Biochemist: The target is hemerythrin from Intrasporangium: MDDSTLTALMEREHHEVDEAIADFVQGLREGDVRHADLGRATSLLQRHIYIEEAFIFPPLRAKGMLAPILVMEREHGQIWRTLDAVNLEVGSGTAADSVPDRCQQLLHELQVHNDKEEPIIYPQADALLTDSDKDAVRDFIDSGTMPDGWVCAQAANG

The starting design is a 64-residue minibinder: MTPKERRDAELARSITQLMIDSIQVVVDNGLAGGSVVPALKHIQKLLKKLLQVIKDALEADDNQ

Predicted starting complex, target first:
Amino acid sequence: MDDSTLTALMEREHHEVDEAIADFVQGLREGDVRHADLGRATSLLQRHIYIEEAFIFPPLRAKGMLAPILVMEREHGQIWRTLDAVNLEVGSGTAADSVPDRCQQLLHELQVHNDKEEPIIYPQADALLTDSDKDAVRDFIDSGTMPDGWVCAQAANG
Amino acid sequence: MTPKERRDAELARSITQLMIDSIQVVVDNGLAGGSVVPALKHIQKLLKKLLQVIKDALEADDNQ
Repeated sequence: MDDSTLTALMEREHHEVDEAIADFVQGLREGDVRHADLGRATSLLQRHIYIEEAFIFPPLRAKGMLAPILVMEREHGQIWRTLDAVNLEVGSGTAADSVPDRCQQLLHELQVHNDKEEPIIYPQADALLTDSDKDAVRDFIDSGTMPDGWVCAQAANG
Repeated sequence: MTPKERRDAELARSITQLMIDSIQVVVDNGLAGGSVVPALKHIQKLLKKLLQVIKDALEADDNQ
């Protein structure tokens, strides 16, 4: 049983997402569109957002954390749309012109988001969520599968 | 800057940015079906946390 804090678990996921994006970007610098790296980055990032919106944010909102959670959800929408743009541009065969700039935009959006989330949201989740809520997050990280076709709450609001 | 001073400054920056963004969300869209009172209370909690970061930094400086 993994008894790590939600802060530690979710920061590890941020690191894995960052590494997957960095690997894809490195391929671009070498003239190589590494579809597998982009697929991994996409899966890691979307699943990470799902964990937050399905398991972490609802109980925080119920405890009165309304405006900060709306901020996080707005930023998830921005991140989701930027990631979709990367995947669309790579898939269209016009990737070389715009994809590096889109990836830098994505990394910047993640940095701005994570710099608020890591020191504030995750410690609040550790402090405020019940043991049952935290166990649900841990169980999903260990063996859960996000629903097919799930899209984050604010993806359409761009 | 010591490692602790850097961590304190980064935390203060994060708290300040989240407060700015939270106020902007309230200004732009209101809260989805909720009253503004809980949002204001949480902003006050963030302000108290920021004040504590500042007090800790000042206490460390006074001890130099």

How does it sit?

Structural biologist: All structures and binding effects here are predicted; no binder was made or measured. The first helix supplies most contacts. Its Leu18 rests against target Pro68, Val71, Lys116 and Ile120, flanked by Ile15 on target Ile120 and Val25 on target Leu70 and Val71. Around this largely nonpolar patch, binder Asp21 and Asp28 form salt bridges with target Lys116 and Arg74, respectively.

Biochemist: Round one changes binder Ser14 to Lys and Leu18 to Lys. The serine hydrogen-bonds to the backbone of target Asp115, beside the leucine's patch. What happens?

Structural biologist: The variant is expected to be a much weaker binder, and it cannot be placed reliably. Burying a charge where the leucine sat is a likely cause, though either replacement could contribute.

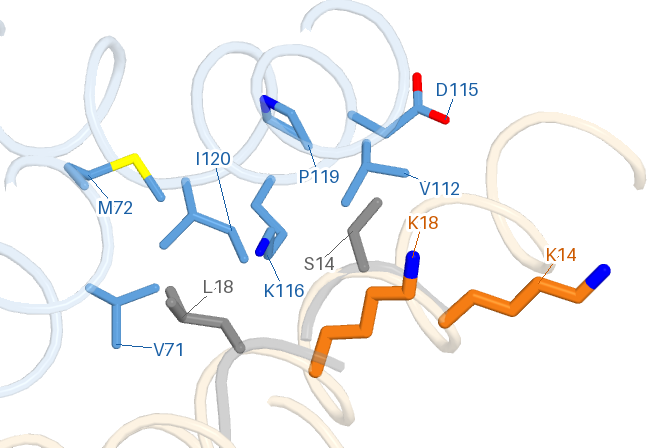
Leu18 to Lys and Ser14 to Lys are overlaid on the parent's pose near target Val71, Asp115 and Ile120, with old side chains gray, new ones orange and target residues blue. In every panel, a dashed line is a polar contact in that particular model; the text follows the consensus of the predictions, so the two can differ.

Biochemist: What about Gln17 to Leu and Asp28 to Glu? The originals contact target Lys116 and Arg74, respectively.

Structural biologist: Predicted binding is about the same, so the starting design remains the parent. Both contacts survive, though binder Val25 leaves target Val71. Either acid seems able to reach the arginine.

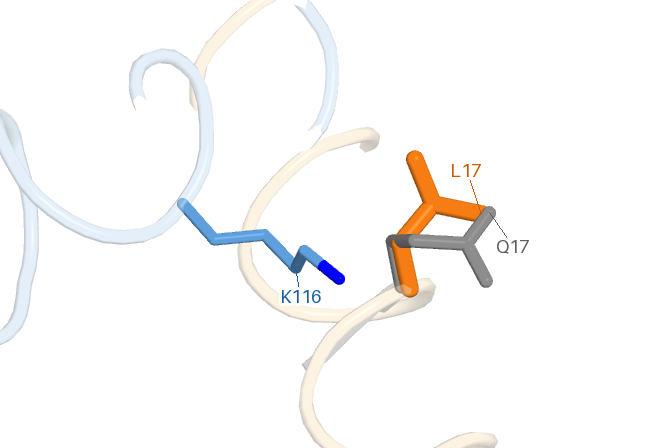
Gln17 to Leu is shown beside target Lys116.

Biochemist: Round three tries Met19 to Gln and Asn29 to Asp, where neither original has a consistent target contact.

Structural biologist: This is expected to be a much stronger binder, and it becomes the parent. Gln19 hydrogen-bonds to the backbone of target Gly64 and lies against Pro68, while Asp29 forms a salt bridge with target Arg74. The binder shifts: Ser14 trades target Asp115 for Ile120, Ile15 gains target Gln124, and Leu18 trades target Val71 for Ile121. The new polar contacts plausibly anchor the helix, but their contributions cannot be separated.

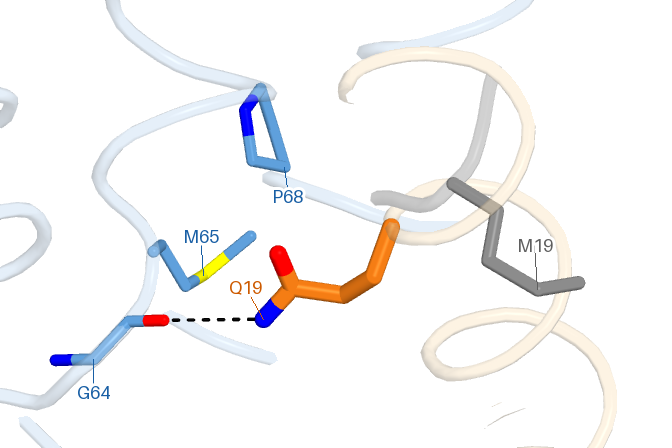
Met19 to Gln appears near target Gly64, Met65 and Pro68, with the old binder overlaid on the new pose.

Biochemist: In this parent, Val26 meets target Ala67 and Leu70, and Leu31 in the binder's loop meets target Arg74. How do Val26 to Leu and Leu31 to Phe fare?

Structural biologist: A much weaker binder is expected. Leu26 keeps only target Ala67, Phe31 settles on target Leu70, and binder Gln19 loses its hydrogen bond. The extra bulk may disturb how the helix sits.

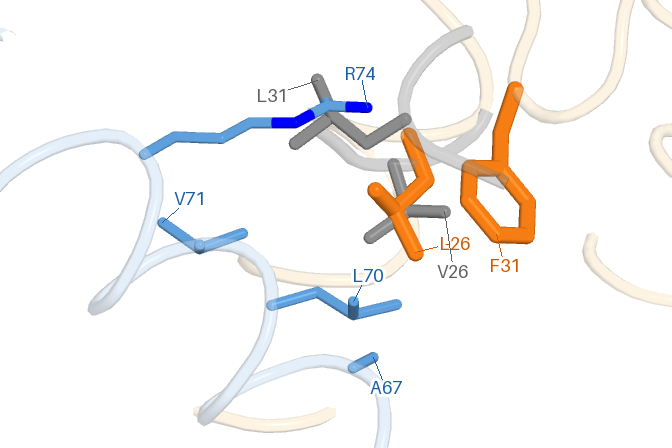
Val26 to Leu and Leu31 to Phe are shown with target Ala67, Leu70 and Arg74.

Biochemist: Next come Ile23 to Gln and, in the loop, Ala32 to Phe. The originals only graze target Ala67 and Leu70, respectively.

Structural biologist: Together they are expected to give a far weaker binder. No dependable pose emerges, so contacts cannot explain the loss.

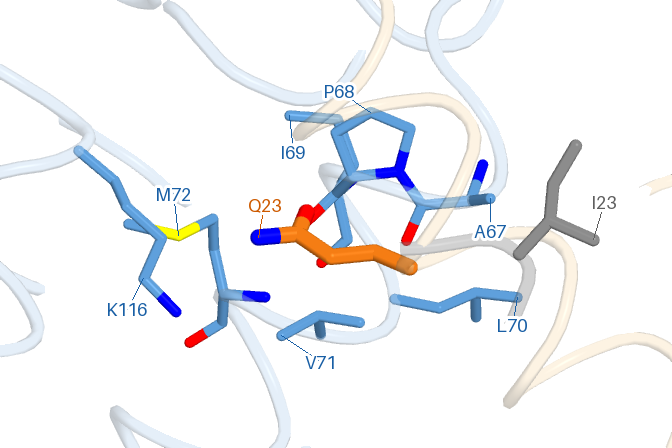
Ile23 to Gln is overlaid on the parent's pose near target Ala67, Pro68 and Leu70.

Biochemist: And Leu11 to Ser with Gln19 to Trp? Leu11 brushes target Pro119, Pro123 and Gln124, while Gln19 bonds to target Gly64.

Structural biologist: That design is expected to be a weaker binder. Ser11 only skims target Pro119, Trp19 finds no lasting partner, and the pose shifts. The bulky indole probably cannot reproduce glutamine's hydrogen-bond geometry.

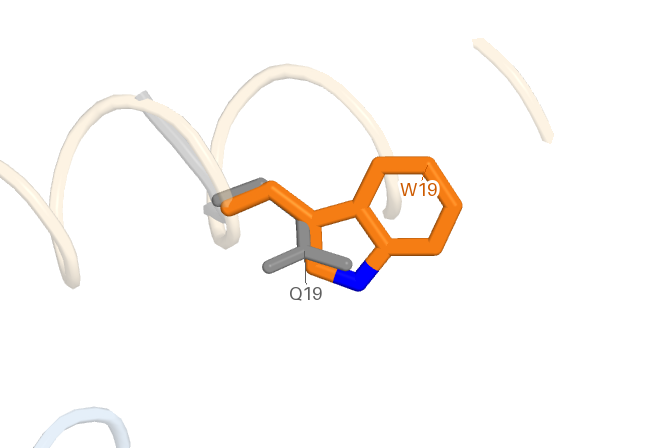
Gln19 to Trp is shown with the old binder overlaid on the new pose.

Biochemist: Round seven pairs Leu18 to Tyr with Val26 to Arg. The leucine sits among target Pro68, Lys116, Ile120 and Ile121, the valine against target Ala67 and Leu70.

Structural biologist: The prediction is a much weaker binder. In a shifted pose, Tyr18 retains only target Pro68 and Ile120, and Arg26 hardly reaches target Ala67. Both sites seem to suit smaller, nonpolar side chains.

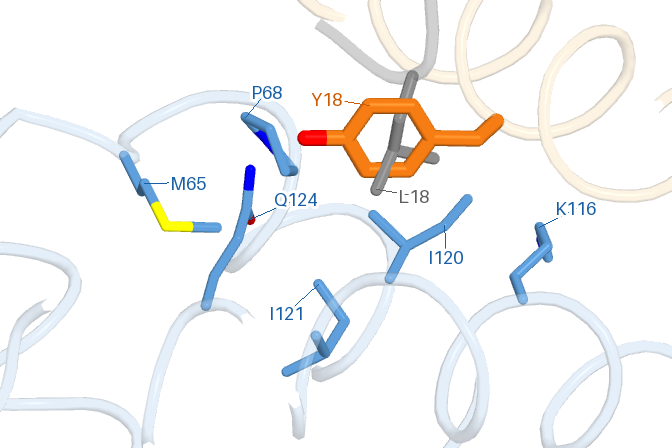
Leu18 to Tyr is shown among target Pro68, Lys116, Ile120 and Ile121.

Biochemist: What of Gln19 to Asn and Ser22 to Tyr? Both originals touch target Pro68, with Gln19 also reaching target Gly64 and Ser22 target Ala67.

Structural biologist: It is expected to be a weaker binder. Tyr22 spreads over target Ala67, Leu70 and Val71, but the binder moves and Asn19 loses contact. Asparagine, one methylene shorter, probably cannot reach the target backbone.

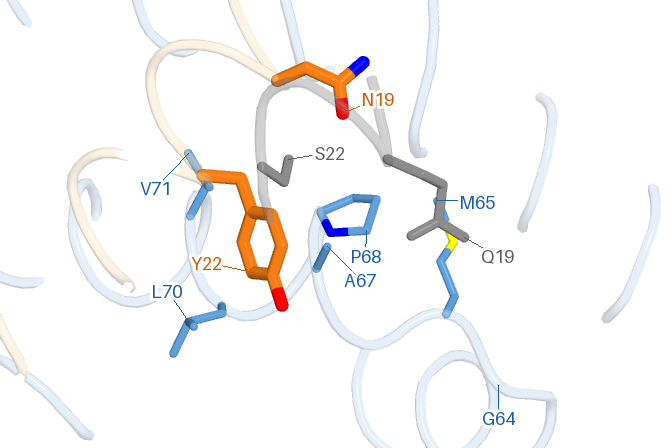
Ser22 to Tyr and Gln19 to Asn appear with target Gly64, Ala67, Leu70 and Val71.

Biochemist: Round nine has Leu11 to Tyr, at the light contact near target Pro123, and Ser22 to Arg, against target Ala67 and Pro68.

Structural biologist: Here a far weaker binder is expected, with no trustworthy placement. A long, charged arginine may fit poorly where serine lies close to the target.

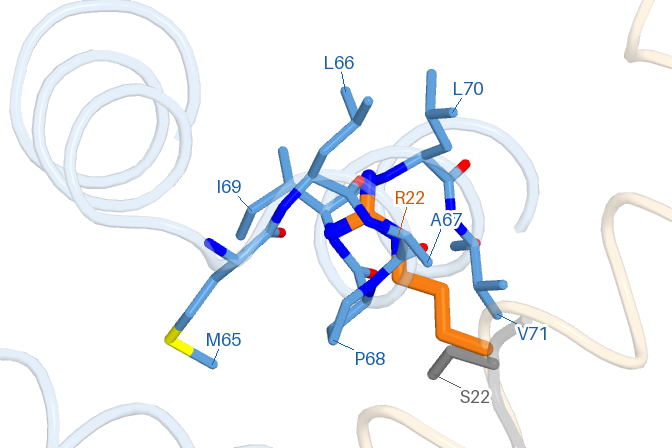
Ser22 to Arg is overlaid on the parent's pose near target Ala67, Pro68 and Val71.

Biochemist: How about Ile15 to Asp and Asp29 to Pro? Ile15 touches target Ile120 and Gln124, and Asp29 pairs with target Arg74.

Structural biologist: The result is expected to be a much weaker binder. The pose shifts, Asp15 has no stable contact, and Pro29 merely grazes target Lys116. Losing both nonpolar packing and a salt bridge probably matters, and proline may also distort the helix.

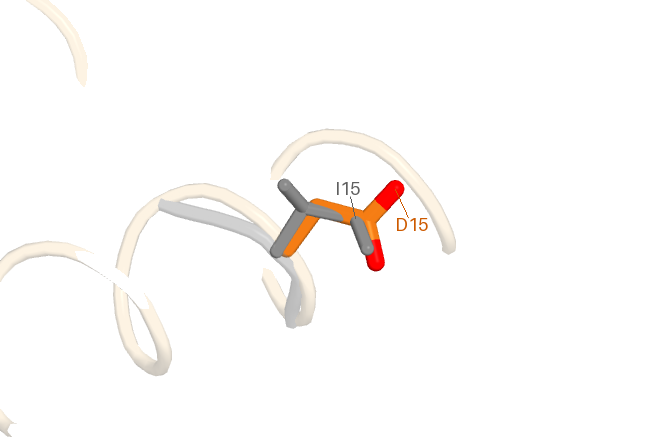
Ile15 to Asp is shown with the old binder overlaid on the new pose.

Biochemist: Round eleven combines Leu18 to Phe, between target Pro68 and Ile120, with Asp29 to Asn, at the bridge to target Arg74.

Structural biologist: They are expected to make a much weaker binder. Phe18 adds target Val71 and Met72, but neutral Asn29 loses the arginine. The shifted binder also gives up Gln19's hydrogen bond and brings Asp21 near the like charge of target Glu75. Wider packing apparently cannot offset that.

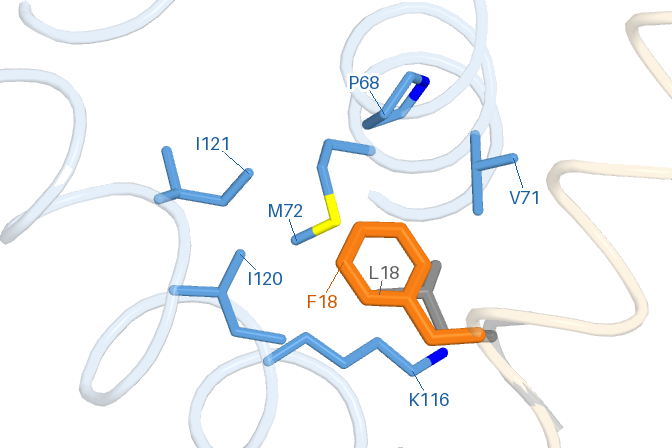
Leu18 to Phe appears among target Pro68, Val71, Met72 and Ile120, with the old binder overlaid on the new pose.

Biochemist: And Ser14 to Arg with Asp29 to Glu? The originals contact target Ile120 and Arg74, respectively.

Structural biologist: Neither a stronger nor a weaker binder is expected, so the parent stays. Arg14 forms a salt bridge and a backbone hydrogen bond with target Asp115 and touches Pro119, while Glu29 keeps the bridge to target Arg74. The cost of ordering longer side chains may cancel the gains.

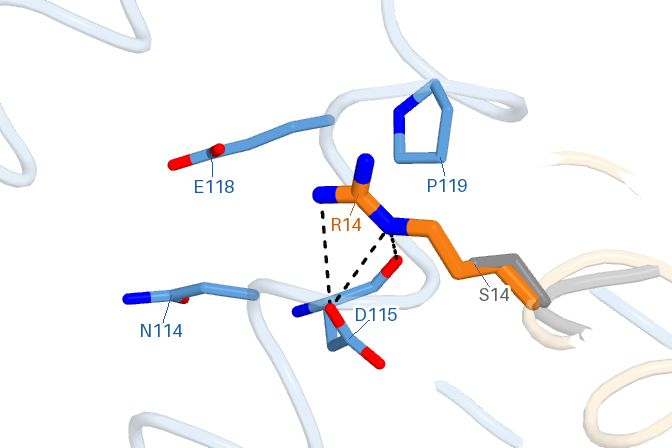
Ser14 to Arg appears near target Asp115 and Pro119, with the old binder overlaid on the new pose.

Biochemist: Next are Leu18 to Lys and Gln19 to Asn, changing the packing against target Ile120 and the bond to target Gly64.

Structural biologist: This is expected to be a far weaker binder, without a reliable pose. It probably suffers from both a charge in a nonpolar site and a shortened amide.

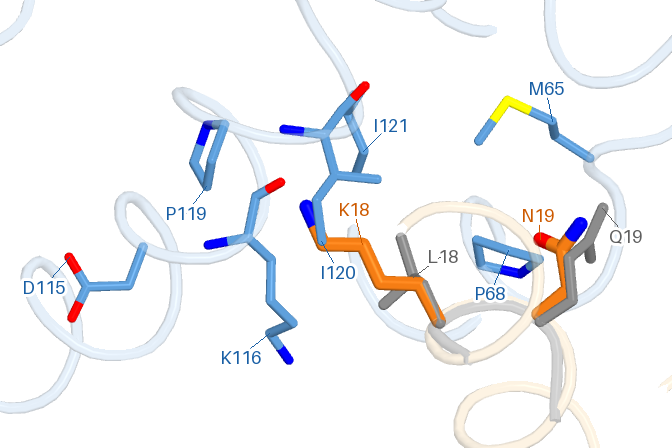
Leu18 to Lys and Gln19 to Asn are overlaid on the parent's pose near target Met65, Pro68 and Ile120.

Biochemist: What follows from Ser14 to Phe and Val25 to Tyr? The originals rest on target Ile120 and Val71, respectively.

Structural biologist: A much weaker binder is predicted, and its placement is uncertain. The rigid rings may crowd the interface, although position 14 accommodates flexible arginine, so size alone is an unlikely explanation there.

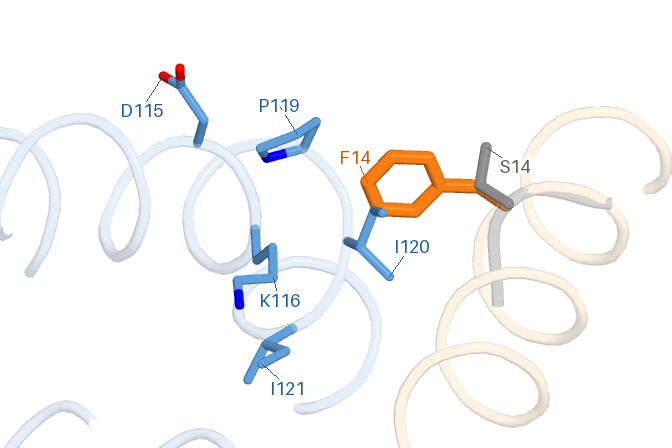
Ser14 to Phe is overlaid on the parent's pose near target Asp115, Pro119 and Ile120.

Biochemist: Round fifteen takes Leu18 to Ala, between target Pro68 and Ile120, and Leu31 to Phe, beside target Arg74.

Structural biologist: The variant is expected to be a much weaker binder, again lacking a clear pose. Alanine probably leaves the leucine's space unfilled, but Phe31 also features in an earlier loss and may share the blame.

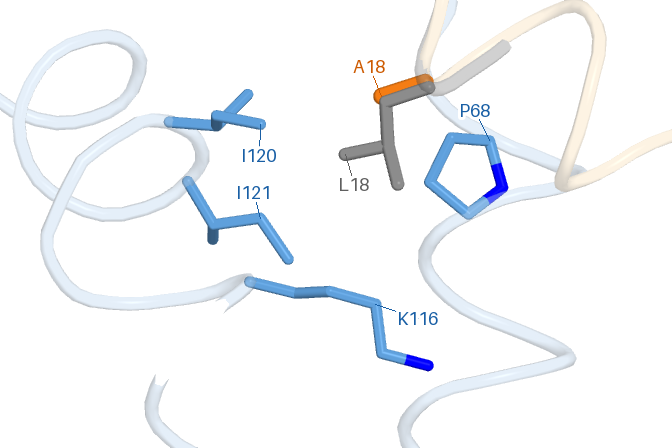
Leu18 to Ala is overlaid on the parent's pose among target Pro68, Lys116, Ile120 and Ile121.

Biochemist: What about Leu18 to Tyr with Ser22 to Thr? Both originals lean on target Pro68.

Structural biologist: The expectation is a far weaker binder. Tyr18 keeps the leucine's partners and Thr22 adds target Val71, yet binder Ser14 leaves target Ile120 and Gln19 loses its bond to target Gly64. The larger side chains may prop the helix away.

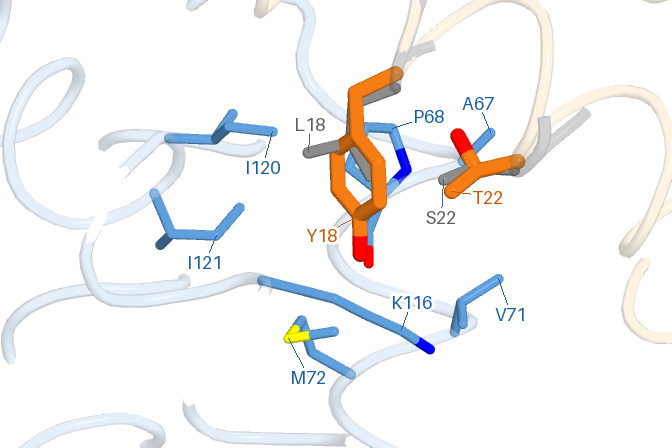
Leu18 to Tyr and Ser22 to Thr are shown with target Ala67, Pro68, Val71 and Ile120.

Biochemist: Round seventeen brings Leu11 to Phe and Val36 to Leu. Leu11 skims target Pro119, Pro123 and Gln124; Val36, on the second helix, has no regular target contact.

Structural biologist: This is expected to be a stronger binder, and both replacements carry forward. Phe11 lies against target Pro123 and Gln124, while Leu36 stays off the interface. The ring plausibly firms up a loose edge, since aromatics stack well against proline, though an indirect effect of Leu36 remains possible.

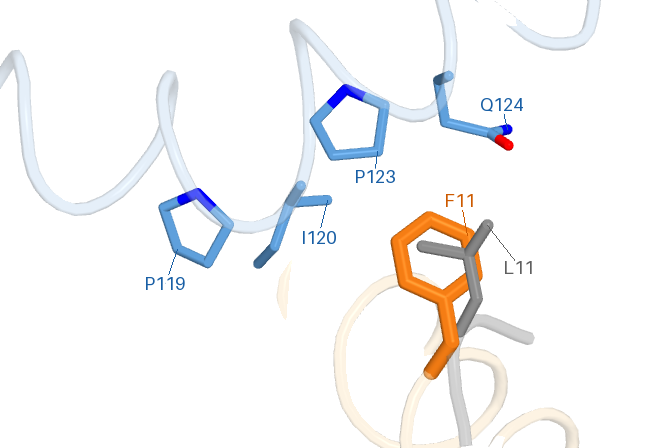
Leu11 to Phe is shown beside target Pro119, Pro123 and Gln124.

Biochemist: From that parent, how do Leu18 to Phe and Val53 to Ala fare? Leu18 still meets target Pro68, Lys116, Ile120 and Ile121, while Val53, on the second helix, has no steady target partner.

Structural biologist: A weaker binder is expected. Phe18 keeps those partners and Ala53 gains none, but binder Ser14 loses target Ile120. The ring may be too bulky, or alanine may loosen the binder's own packing.

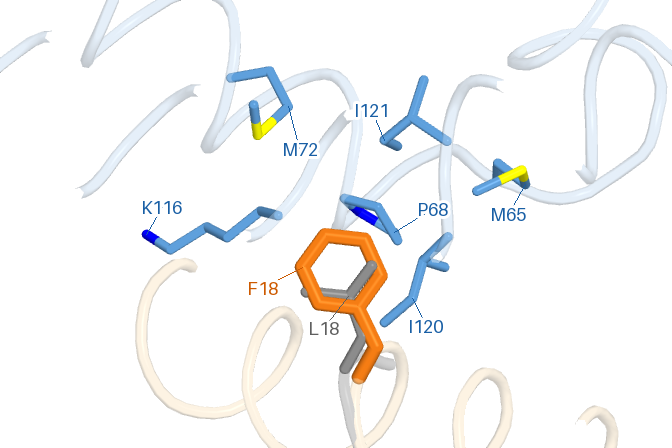
Leu18 to Phe is shown among target Pro68, Lys116, Ile120 and Ile121.

Biochemist: And Ile23 to Asn with Val26 to Ile? Ile23 brushes target Ala67, and Val26 sits against target Ala67 and Leu70.

Structural biologist: That is expected to be a weaker binder. Asn23 makes no lasting contact, Ile26 keeps only target Ala67, and the shifted pose takes binder Phe11 off target Pro123 and Gln124. Every replacement of Val26 loses its contact with target Leu70, suggesting that valine's shape matters.

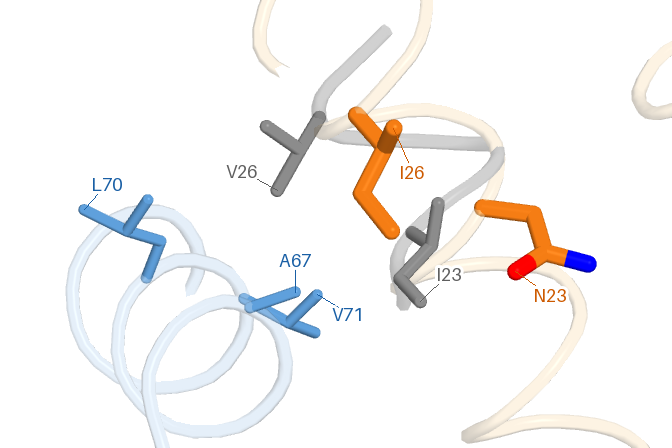
Val26 to Ile and Ile23 to Asn are shown near target Ala67, Leu70 and Val71.

Biochemist: Where does that leave the design?

Structural biologist: The best overall comes from round seventeen and carries Leu11 to Phe, Met19 to Gln, Asn29 to Asp and Val36 to Leu. It is expected to be a much stronger binder than the start, with a confidently modelled interface. Its sequence is: MTPKERRDAEFARSITQLQIDSIQVVVDDGLAGGSLVPALKHIQKLLKKLLQVIKDALEADDNQ

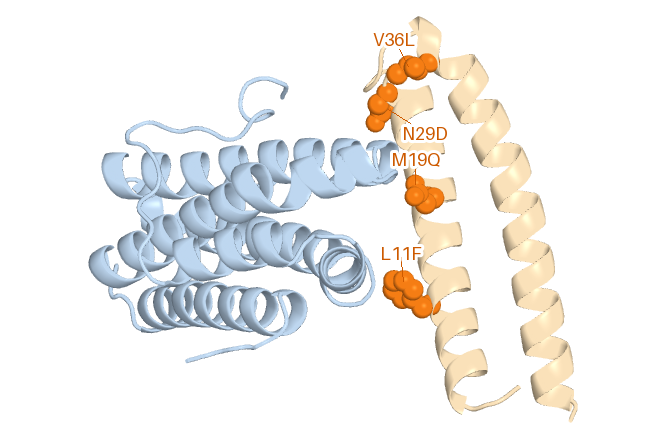
The whole final complex shows the target in pale blue and the binder in pale orange, with side chains that differ from the start as orange spheres.

Biochemist: What does this target want from a binder?

Structural biologist: The predictions favor a helix with a closely fitted nonpolar face: Leu18 among target Pro68, Lys116, Ile120 and Ile121, Ile15 beside it, and compact Ser22, Val25 and Val26 along target Ala67 to Val71. Around that face, they favor glutamine at binder position 19 to reach the backbone of target Gly64, an acid at 29 for target Arg74, and phenylalanine at 11 against target Pro123 and Gln124.

They disfavor charges at binder positions 15, 18, 22 and 26, rings or alanine at 18, and added bulk at 22, 25, 26 or 31. Replacements come in pairs throughout, so each preference is an inference. Still, extra packing repeatedly fails to improve predicted binding when the hydrogen bond from binder Gln19 is lost.